A shallow protein surface poses an awkward chemical problem. Its charged and hydroxyl groups are already well served by water, and a binder must repay the cost of stripping that water away with close fit and well-aimed polar bonds. The surface here belongs to a hemagglutinin from Enterobacteriaceae and consists mainly of β-strands and their neighbouring loops. Facing it is a 63-residue minibinder of two helices joined by a loop.

The target sequence is: MDKQLQRVKELHSLFDKSNKINHLTIDGRRIEPGSESNRYGTAKVFNSQKLTDKQIHNYAQELAGKNKLKQVSPGVFNAKLGDGSSITLRDVSSSKKVTGARWTVDVRGNPDLKNMAMKYSSVEIKFK

The binder starts as: QQHEQESAEDRRMRRRAMLILEMARIRDRIDDVGFGDGPITPEADREFARLMAELAAVEREMQ

Modelled complex:
Amino acid sequence: MDKQLQRVKELHSLFDKSNKINHLTIDGRRIEPGSESNRYGTAKVFNSQKLTDKQIHNYAQELAGKNKLKQVSPGVFNAKLGDGSSITLRDVSSSKKVTGARWTVDVRGNPDLKNMAMKYSSVEIKFK
Amino acid sequence: QQHEQESAEDRRMRRRAMLILEMARIRDRIDDVGFGDGPITPEADREFARLMAELAAVEREMQ
């Protein structure tokens, strides 16, 4: 079982409009998207108020695989992966007043998500 | 408390995280994520691209 691969494939389907998946499943719970989306389709907001901070942190850790998320500043955790990509989990967000997000997961440089990241090189998952 | 054991790796990780955070601040400002937008400006796009190049350089140093 490779949970990291499962999570990346889920994100690929989520961000690729032709595949039309619009929810996450975390610990058996279906997490619906909010109405918010960014202009370029590289960030998605989820109505995840039922999830604990621990569940959201675990989601980010699953994307990071065996590479432990390390706190690099207050509210900011980061892992560099073997393929040169990175996962950042942060509670710092200048869009928080608009999105209500408690946590943002930034998936940067993932080769399977490259076309969806556009010029920003990352996709973002924002958890209310 | 004393922080006597910060490694060069730790400094690079912090530098990388700070760049990612700054890129996110710019992205948040120009992103249309919900009920309000910042304006798209050429200056924001250029600053984001500059930070991305700096991040790539730091990441090459970490390999």
């Amino acid at each position: 079982m490779d949970k990291q691969l499962q999570r990346v494939k889920e994100l690929h389907s989520l961000f690729d409009k032709s595949n039309k998946i619009n929810h996450l499943t975390i610990d058996g719970r279906r997490i619906e998207p909010g109405s918010e989306s960014n202009r370029y389709g590289t960030a998605k907001v989820f109505n995840s108020q039922k999830l604990t901070d621990k569940q959201i942190h675990n989601y980010a850790q699953e994307l990071a695989g065996k590479n432990k998320l390390k706190q690099v500043s207050p509210g900011v955790f980061n892992a560099k992966l073997g393929d040169g990509s990175s996962i950042t989990l942060r509670d710092v967000s200048s869009s928080k007043k608009v999105t209500g997000a408690r946590w943002t997961v930034d998936v940067r440089g993932n080769p399977d998500l490259k076309n969806m990241a556009m010029k920003y090189s990352s996709v973002e998952i924002k958890f209310k | 408390q004393q922080h006597e054991q910060e490694s060069a790796e730790d400094r690079r990780m912090r530098r990388r995280a700070m760049l990612i955070l700054e890129m996110a601040r710019i992205r948040d400002r120009i992103d249309d994520v919900g009920f309000g937008d910042g304006p798209i400006t050429p200056e924001a796009d250029r600053e984001f691209a500059r930070l991305m190049a700096e991040l790539a350089a730091v990441e090459r140093e970490m390999q």

All structures and all shifts in binding described here come from computation, not from experiment. Each round makes replacements in the current lead, the best binder so far, which at first is the starting design.

The first round combines p.Ala17Val, p.Ala24Ser and p.Phe35Tyr, all in the first helix. Ala17 rests on target Val72, Ala24 grazes target Arg90 and Glu124, and Phe35 brushes target Glu36 and Val98. This form of the binder is predicted to grip the target about as tightly. On the target, Val17 reaches Asn78 as well as Val72, Ser24 hydrogen-bonds to Arg90 and Glu124, and Tyr35 lies against Ser37, Asn38 and Val98. Binder Asp28 loses its salt bridge to target Lys126, which may offset these gains. The lead is unchanged.

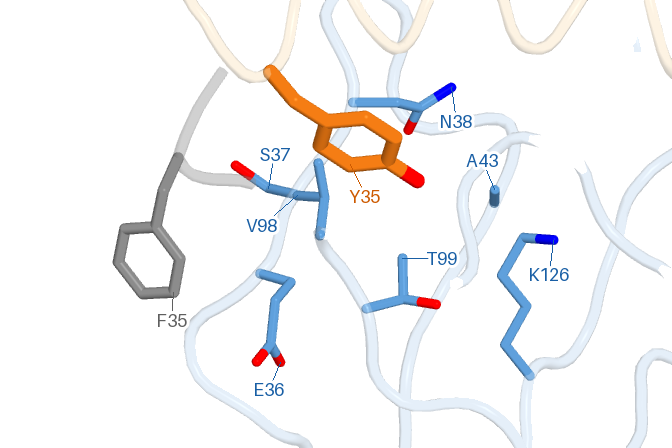
The p.Phe35Tyr replacement near target Ser37, Asn38 and Val98, with the old side chain gray, the new one orange and target residues blue. The close-ups each come from a single predicted structure, whose polar contacts are dashed; the text counts only contacts that most of the models share.

The next round pairs p.Ile30Val in the first helix with p.Asp37Trp in the loop. Ile30 leans on target Tyr120 and makes a backbone hydrogen bond to target Arg39, which Asp37 only skims. With both applied, predicted binding is reduced, and the pair is dropped. The variant has no reliable placement on the target. Either a shortened contact with Tyr120 or a bulky ring in the loop could be responsible.

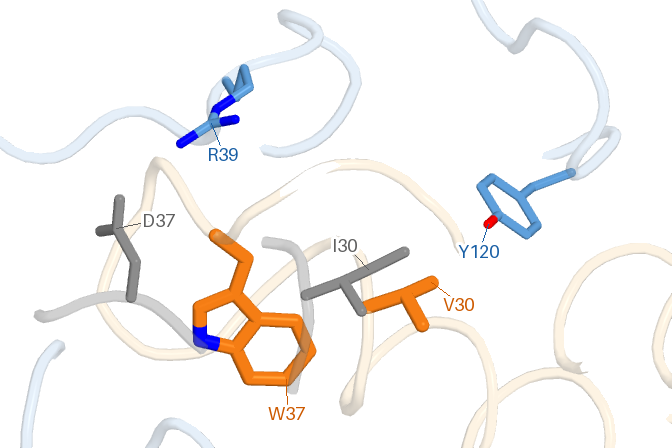
The p.Ile30Val and p.Asp37Trp replacements, with target Arg39 and Tyr120.

Then p.Phe35Tyr is tried alone, on the ring that lightly meets target Glu36 and Val98. Neither the current lead nor the variant is predicted to be the better binder, so the lead stays. Tyr35 settles against target Val98, and binder Asp31 gains hydrogen bonds to target Asn38 and Arg39. The added hydroxyl finds no partner and appears merely tolerated.

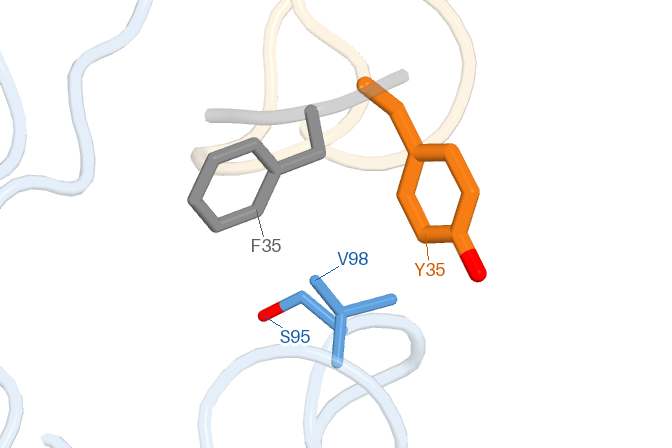
The p.Phe35Tyr replacement, with target Ser95 and Val98.

The replacement p.Arg25Tyr alters a first-helix residue in glancing contact with target Ser94. The variant is predicted to bind worse and is set aside. Its position on the target is uncertain, and so slight an original contact does not explain the loss.

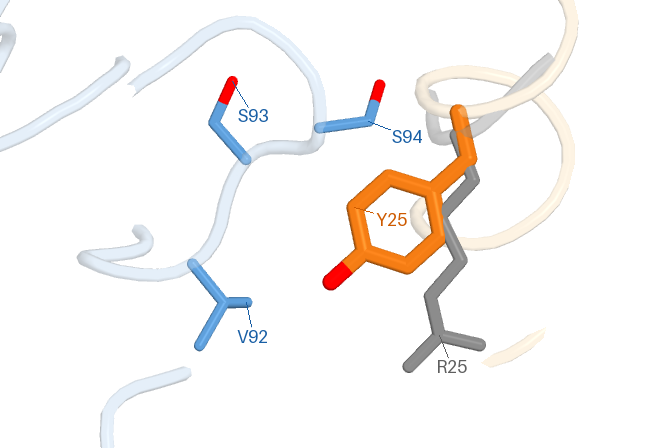
The p.Arg25Tyr replacement beside target Val92, Ser93 and Ser94.

Next come p.Ile20Thr and p.Arg27Phe, in the first helix. Ile20 hovers by target Asn78, Ser86, Thr88 and Asp106. Arg27 hydrogen-bonds to target Thr42 and Ser122, lies against Tyr120 and forms a salt bridge with Glu124. This form is expected to grip far less tightly and is discarded. No dependable complex emerges. Removing the arginine's polar network may matter, as may making position 20 smaller and more polar, and this round cannot separate the two.

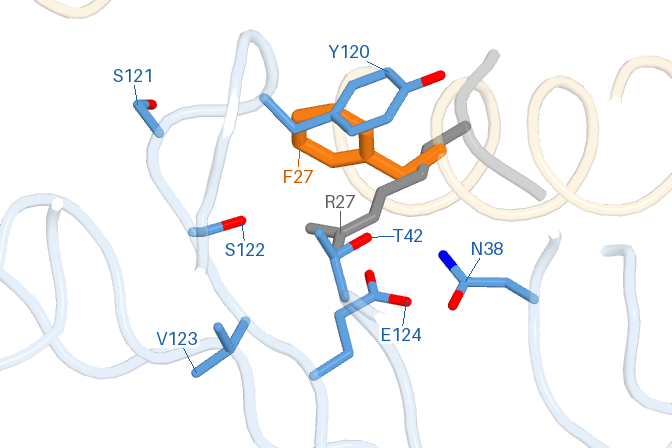
The p.Arg27Phe replacement among target Thr42, Tyr120, Ser122 and Glu124.

In the loop, p.Gly36Phe replaces a residue with no lasting target contact. With it applied, modelled binding is roughly maintained, and the lead stands. The new ring also finds no steady partner, which probably explains the indifference. Binder Asp28 meanwhile trades its bonds to target Ser93 and Lys126 for one to the backbone of Ser95.

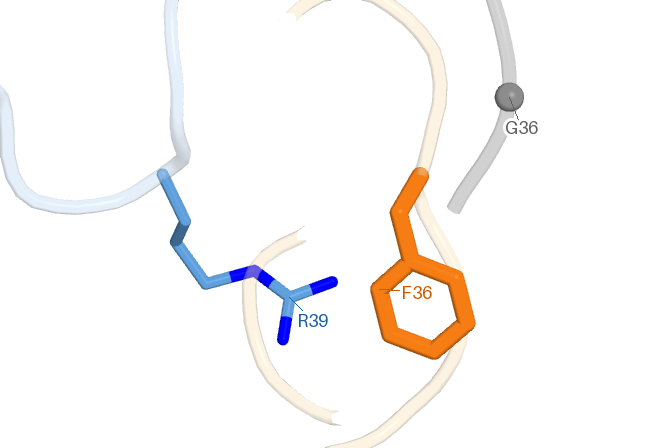
The p.Gly36Phe replacement, with target Arg39.

In the second helix, p.Met52His changes a side chain that loosely borders target Arg108, Lys119, Tyr120 and Ser121. Of the two designs, the variant is predicted to be by far the better binder, and it becomes the current lead. His52 sits against target Tyr120, and the whole binder shifts. Binder Ile20 now meets target Val72, while binder Arg27 leaves target Tyr120 for Arg90. A compact, rigid ring plausibly gives the tyrosine a better-defined partner than flexible methionine does, though the benefit may be spread across the reseated interface.

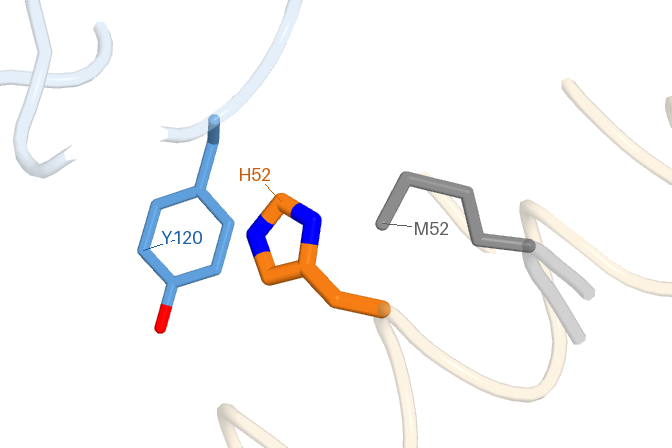
The p.Met52His replacement beside target Tyr120.

The following round joins p.Asp32Asn and p.Val33Thr, late in the first helix. In the new lead, Asp32 hydrogen-bonds to target Ser94, and the backbone of Val33 to target Arg39. The variant is computed to bind much worse and is not kept. Both bonds vanish: Asn32 only skirts target Asn38, Ser95 and Lys126, and Thr33 has no stable contact. The binder moves, with its Arg27 returning to target Tyr120. Although both replacements nearly preserve shape, the lost charge or the added hydroxyl may be enough to upset the new seating.

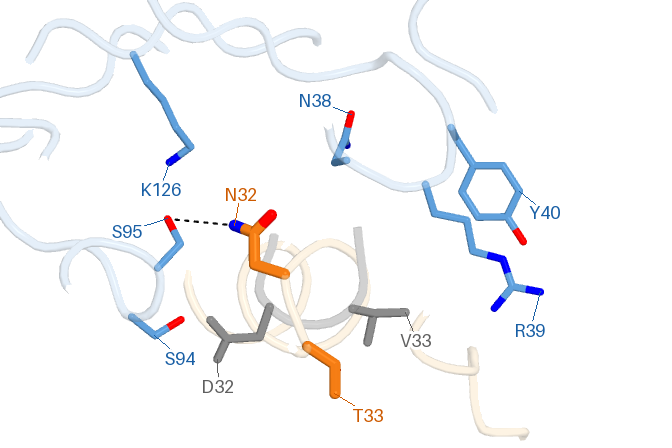
The p.Asp32Asn and p.Val33Thr replacements, with target Asn38, Arg39, Ser94 and Lys126.

With p.Arg27Trp, the binder gives up an arginine that bonds to the backbone of target Thr42, lies along Arg90 and pairs with Glu124. This form is predicted to hold the target about as tightly, leaving the lead in place. Trp27 covers target Asp106 and Glu124, and binder Ala44 gains a backbone hydrogen bond to target Tyr40. The salt bridge thus seems dispensable in this pose, perhaps because broad ring contact compensates and a positive charge no longer crowds target Arg90.

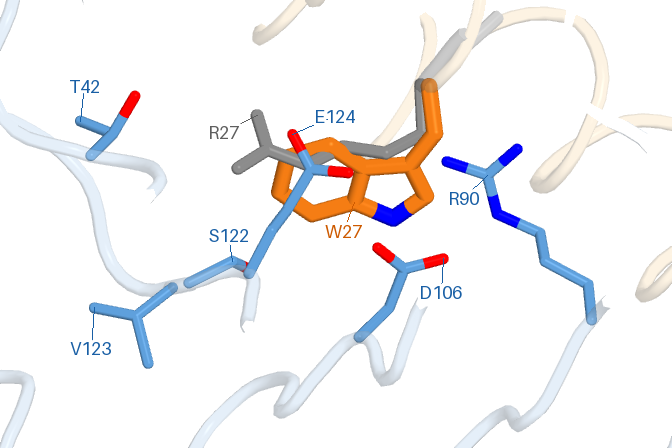
The p.Arg27Trp replacement among target Thr42, Arg90, Asp106 and Glu124.

Another round couples p.Phe35Met with p.Leu55Ile in the second helix. In the current lead, Phe35 nestles among target Glu36, Ser37, Asn38, Ala43, Val45, Thr99 and Lys126, while Leu55 lies against target Arg108. With these applied, binding is expected to be reduced, and neither is retained. The binder shifts, and both new side chains lose steady contact. Methionine may lack the flat face this recess suits, and isoleucine, branching close to the backbone, may fail to reach the arginine.

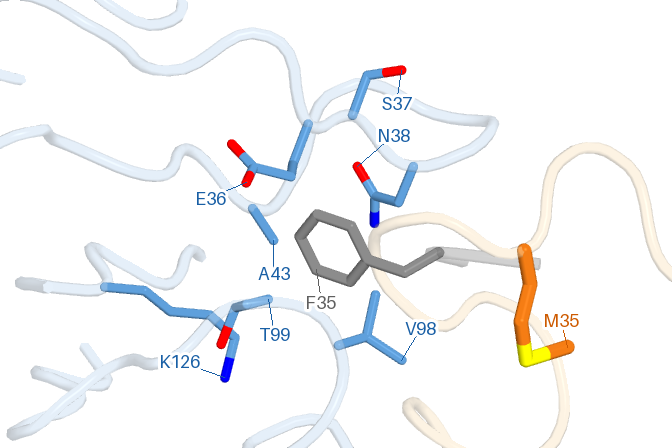
The p.Phe35Met replacement, with target Glu36, Ser37, Asn38, Ala43, Thr99 and Lys126.

Next, p.Arg27Phe is combined with p.Gly36Ala. Arg27 still contacts target Thr42, Arg90 and Glu124, and Gly36 makes a backbone hydrogen bond to target Arg39. The variant is the better predicted binder of the two and takes over as lead. Phe27 lies across target Asp106, Ser122 and Glu124, Ala36 keeps the backbone bond, and binder Ala44 bonds to target Tyr40, although binder Asp37 lets go of target Arg39. The ring may fit the strand surface well, and alanine may stiffen the loop, but neither can be credited alone. The earlier loss involving Phe27 came in a design with Thr20 and without His52.

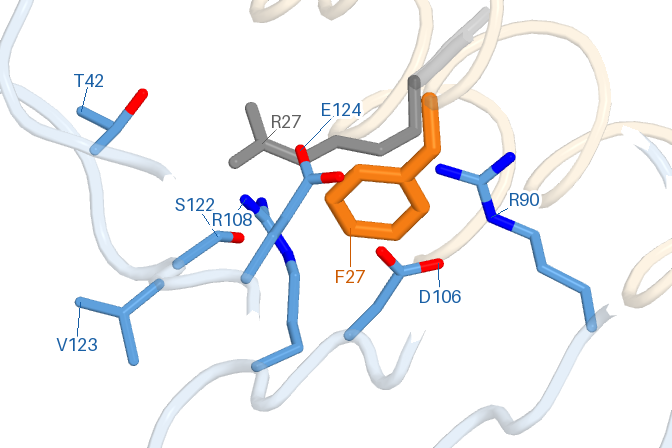
The p.Arg27Phe replacement, with target Arg90, Asp106, Ser122 and Glu124.

The replacement p.Phe27Trp enlarges the ring that lies on target Asp106, Ser122 and Glu124. The variant is predicted to bind much worse, so Phe27 stays. No trustworthy arrangement of the complex is found. Tryptophan was tolerated here when position 36 was glycine, so size alone is a poor explanation, and its fit may depend on the rest of the binder.

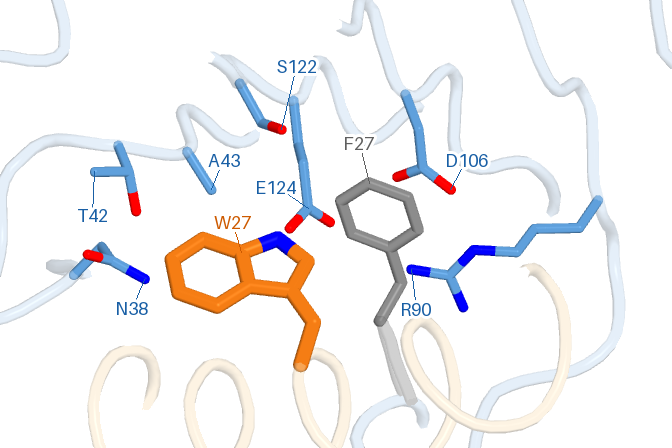
The p.Phe27Trp replacement, with target Asp106, Ser122 and Glu124.

In the loop, p.Ile40Pro replaces a side chain resting against target Arg39 and Tyr40. This form is computed to grip far less tightly and is rejected. Its binding geometry is unresolved. Proline shortens the nonpolar reach, removes a backbone NH and constrains the chain, any of which could disturb the meeting of the two loops.

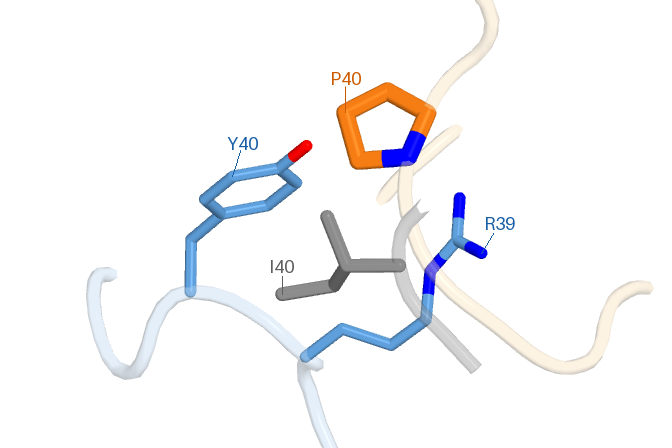
The p.Ile40Pro replacement beside target Arg39 and Tyr40.

The next round brings together p.Ala24Val, p.Phe27Trp and p.Glu59His. Ala24 just reaches target Arg90, Phe27 covers target Asp106, Ser122 and Glu124, and Glu59, in the second helix, lies against target Arg108 and forms a salt bridge with it. With all three applied, predicted binding is enhanced, and the variant becomes the current lead. Val24 presses on target Arg90, and Trp27 keeps the phenylalanine's partners. His59 stays against target Arg108 and hydrogen-bonds to the backbone of target Gly84, as binder Gln63 now does too. Since Trp27 alone was strongly unfavorable in the same parent, one or both companions apparently accommodate it, perhaps by filling space nearby or securing the end of the second helix.

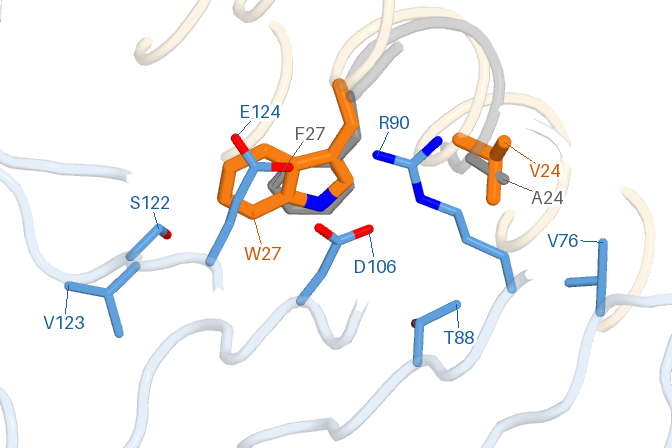
The p.Ala24Val and p.Phe27Trp replacements, with target Arg90, Asp106, Ser122 and Glu124.

The pair p.Met13Asp and p.Met62Leu follows, one in each helix. Met13 has no regular target partner, and Met62 grazes target Lys80. Neither design emerges as the better predicted binder, and the lead is retained. Asp13 remains out of steady contact, while the backbones of Leu62 and binder Gln63 hydrogen-bond to target Lys80. Such peripheral bonds probably compete with water and add little.

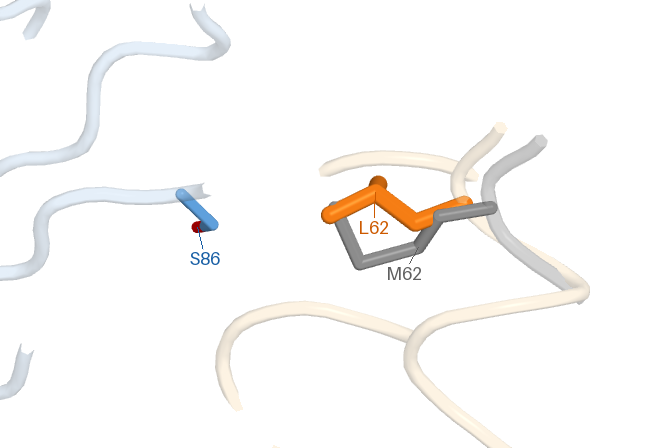
The p.Met62Leu replacement, with target Ser86.

Then p.His52Met restores the original residue in place of the ring that sits on target Tyr120. The variant is predicted to bind far worse, and His52 is kept. The binder no longer has a well-defined position. Having been isolated in both directions and in different backgrounds, this exchange gives the firmest evidence for a side-chain preference, plausibly one for ring contact with the tyrosine.

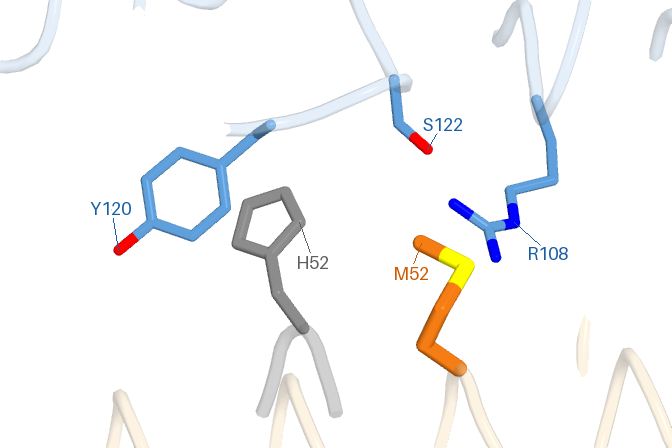
The p.His52Met replacement, with target Arg108, Tyr120 and Ser122.

A further round combines p.Ile20Met, p.Phe35Val and p.Asp45Glu. Ile20 touches target Val72 and Asn78, Phe35 fills the recess around target Asn38, Ala43, Val45 and Thr99, and Asp45, in the second helix, hydrogen-bonds to target Tyr40 through both backbone and side chain. This form is expected to grip much less tightly and is not carried forward. Met20 keeps the same partners, but Val35 retains only target Val98, and the longer Glu45 scarcely meets target Tyr40. An emptied recess and broken tyrosine bonds are the likely costs, in unknown proportion.

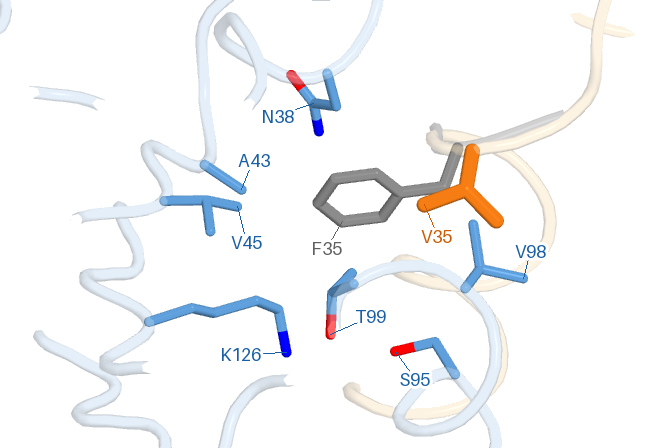
The p.Phe35Val replacement, with target Asn38, Ala43, Val45, Val98 and Thr99.

The replacements p.Met23His and p.Gln63Glu affect the first helix and the C-terminus. Met23 brushes target Ser86 and Arg108, and Gln63 bonds to the backbone of target Gly84. With both applied, modelled binding is reduced, so the lead holds. His23 contacts and hydrogen-bonds to target Thr88, and Glu63 forms a salt bridge with target Lys80. However, binder His59 switches to target Ser86, and both bonds to Gly84 disappear. The new polar contacts may not repay that loss and their own cost of shedding water.

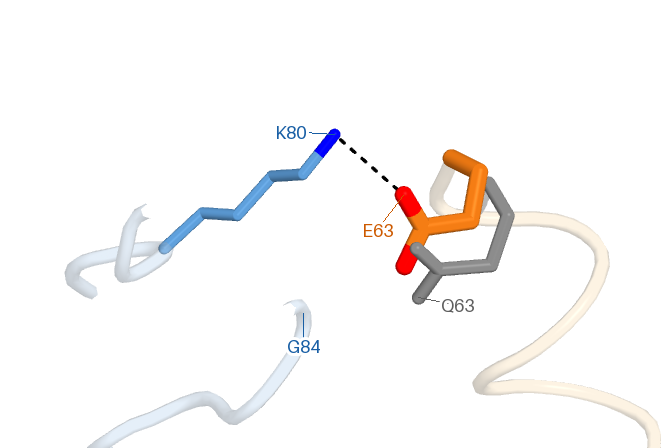
The p.Gln63Glu replacement, with target Lys80 and Gly84.

The best design overall carries p.Ala24Val, p.Arg27Trp, p.Gly36Ala, p.Met52His and p.Glu59His. It is predicted to bind far better than the starting design, and its interface is modelled with confidence.

Its sequence is: QQHEQESAEDRRMRRRAMLILEMVRIWDRIDDVGFADGPITPEADREFARLHAELAAVHREMQ

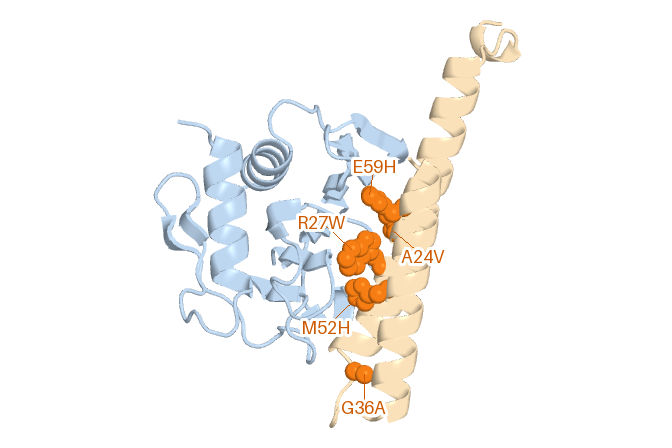
The final complex, with the target pale blue, the binder pale orange and the side chains that differ from the start as orange spheres.

For this target, the predictions favor rings at several places, supported by short polar side chains. The clearest preference is for histidine at binder position 52, which joins binder Phe48 against target Tyr120. Position 35 suits an aromatic ring in the recess by target Ala43, Val45 and Thr99. Position 27 accepts a ring over target Asp106, Ser122 and Glu124, with tryptophan favored only in the company of Val24 and His59.

Around these, the favored binder keeps aliphatic side chains against the target: Ile20 on Val72, Val24 on Arg90, Ile40 on Arg39 and Tyr40, and Leu55 on Arg108. Its Asp28 and Asp31 pair with target Arg90, its Asp32 and Asp45 bond to target Ser94 and Tyr40, and its His59 and Gln63 hold the backbone of target Gly84, though these roles are mostly inferred from contacts or combined replacements.

The predictions disfavor methionine at 52, proline at 40 and tyrosine at 25, along with combinations that remove the ring at 35 or disturb positions 32 and 33. They give little reason to add hydrogen bonds or salt bridges at the margins, where new polar contacts leave predicted binding no better.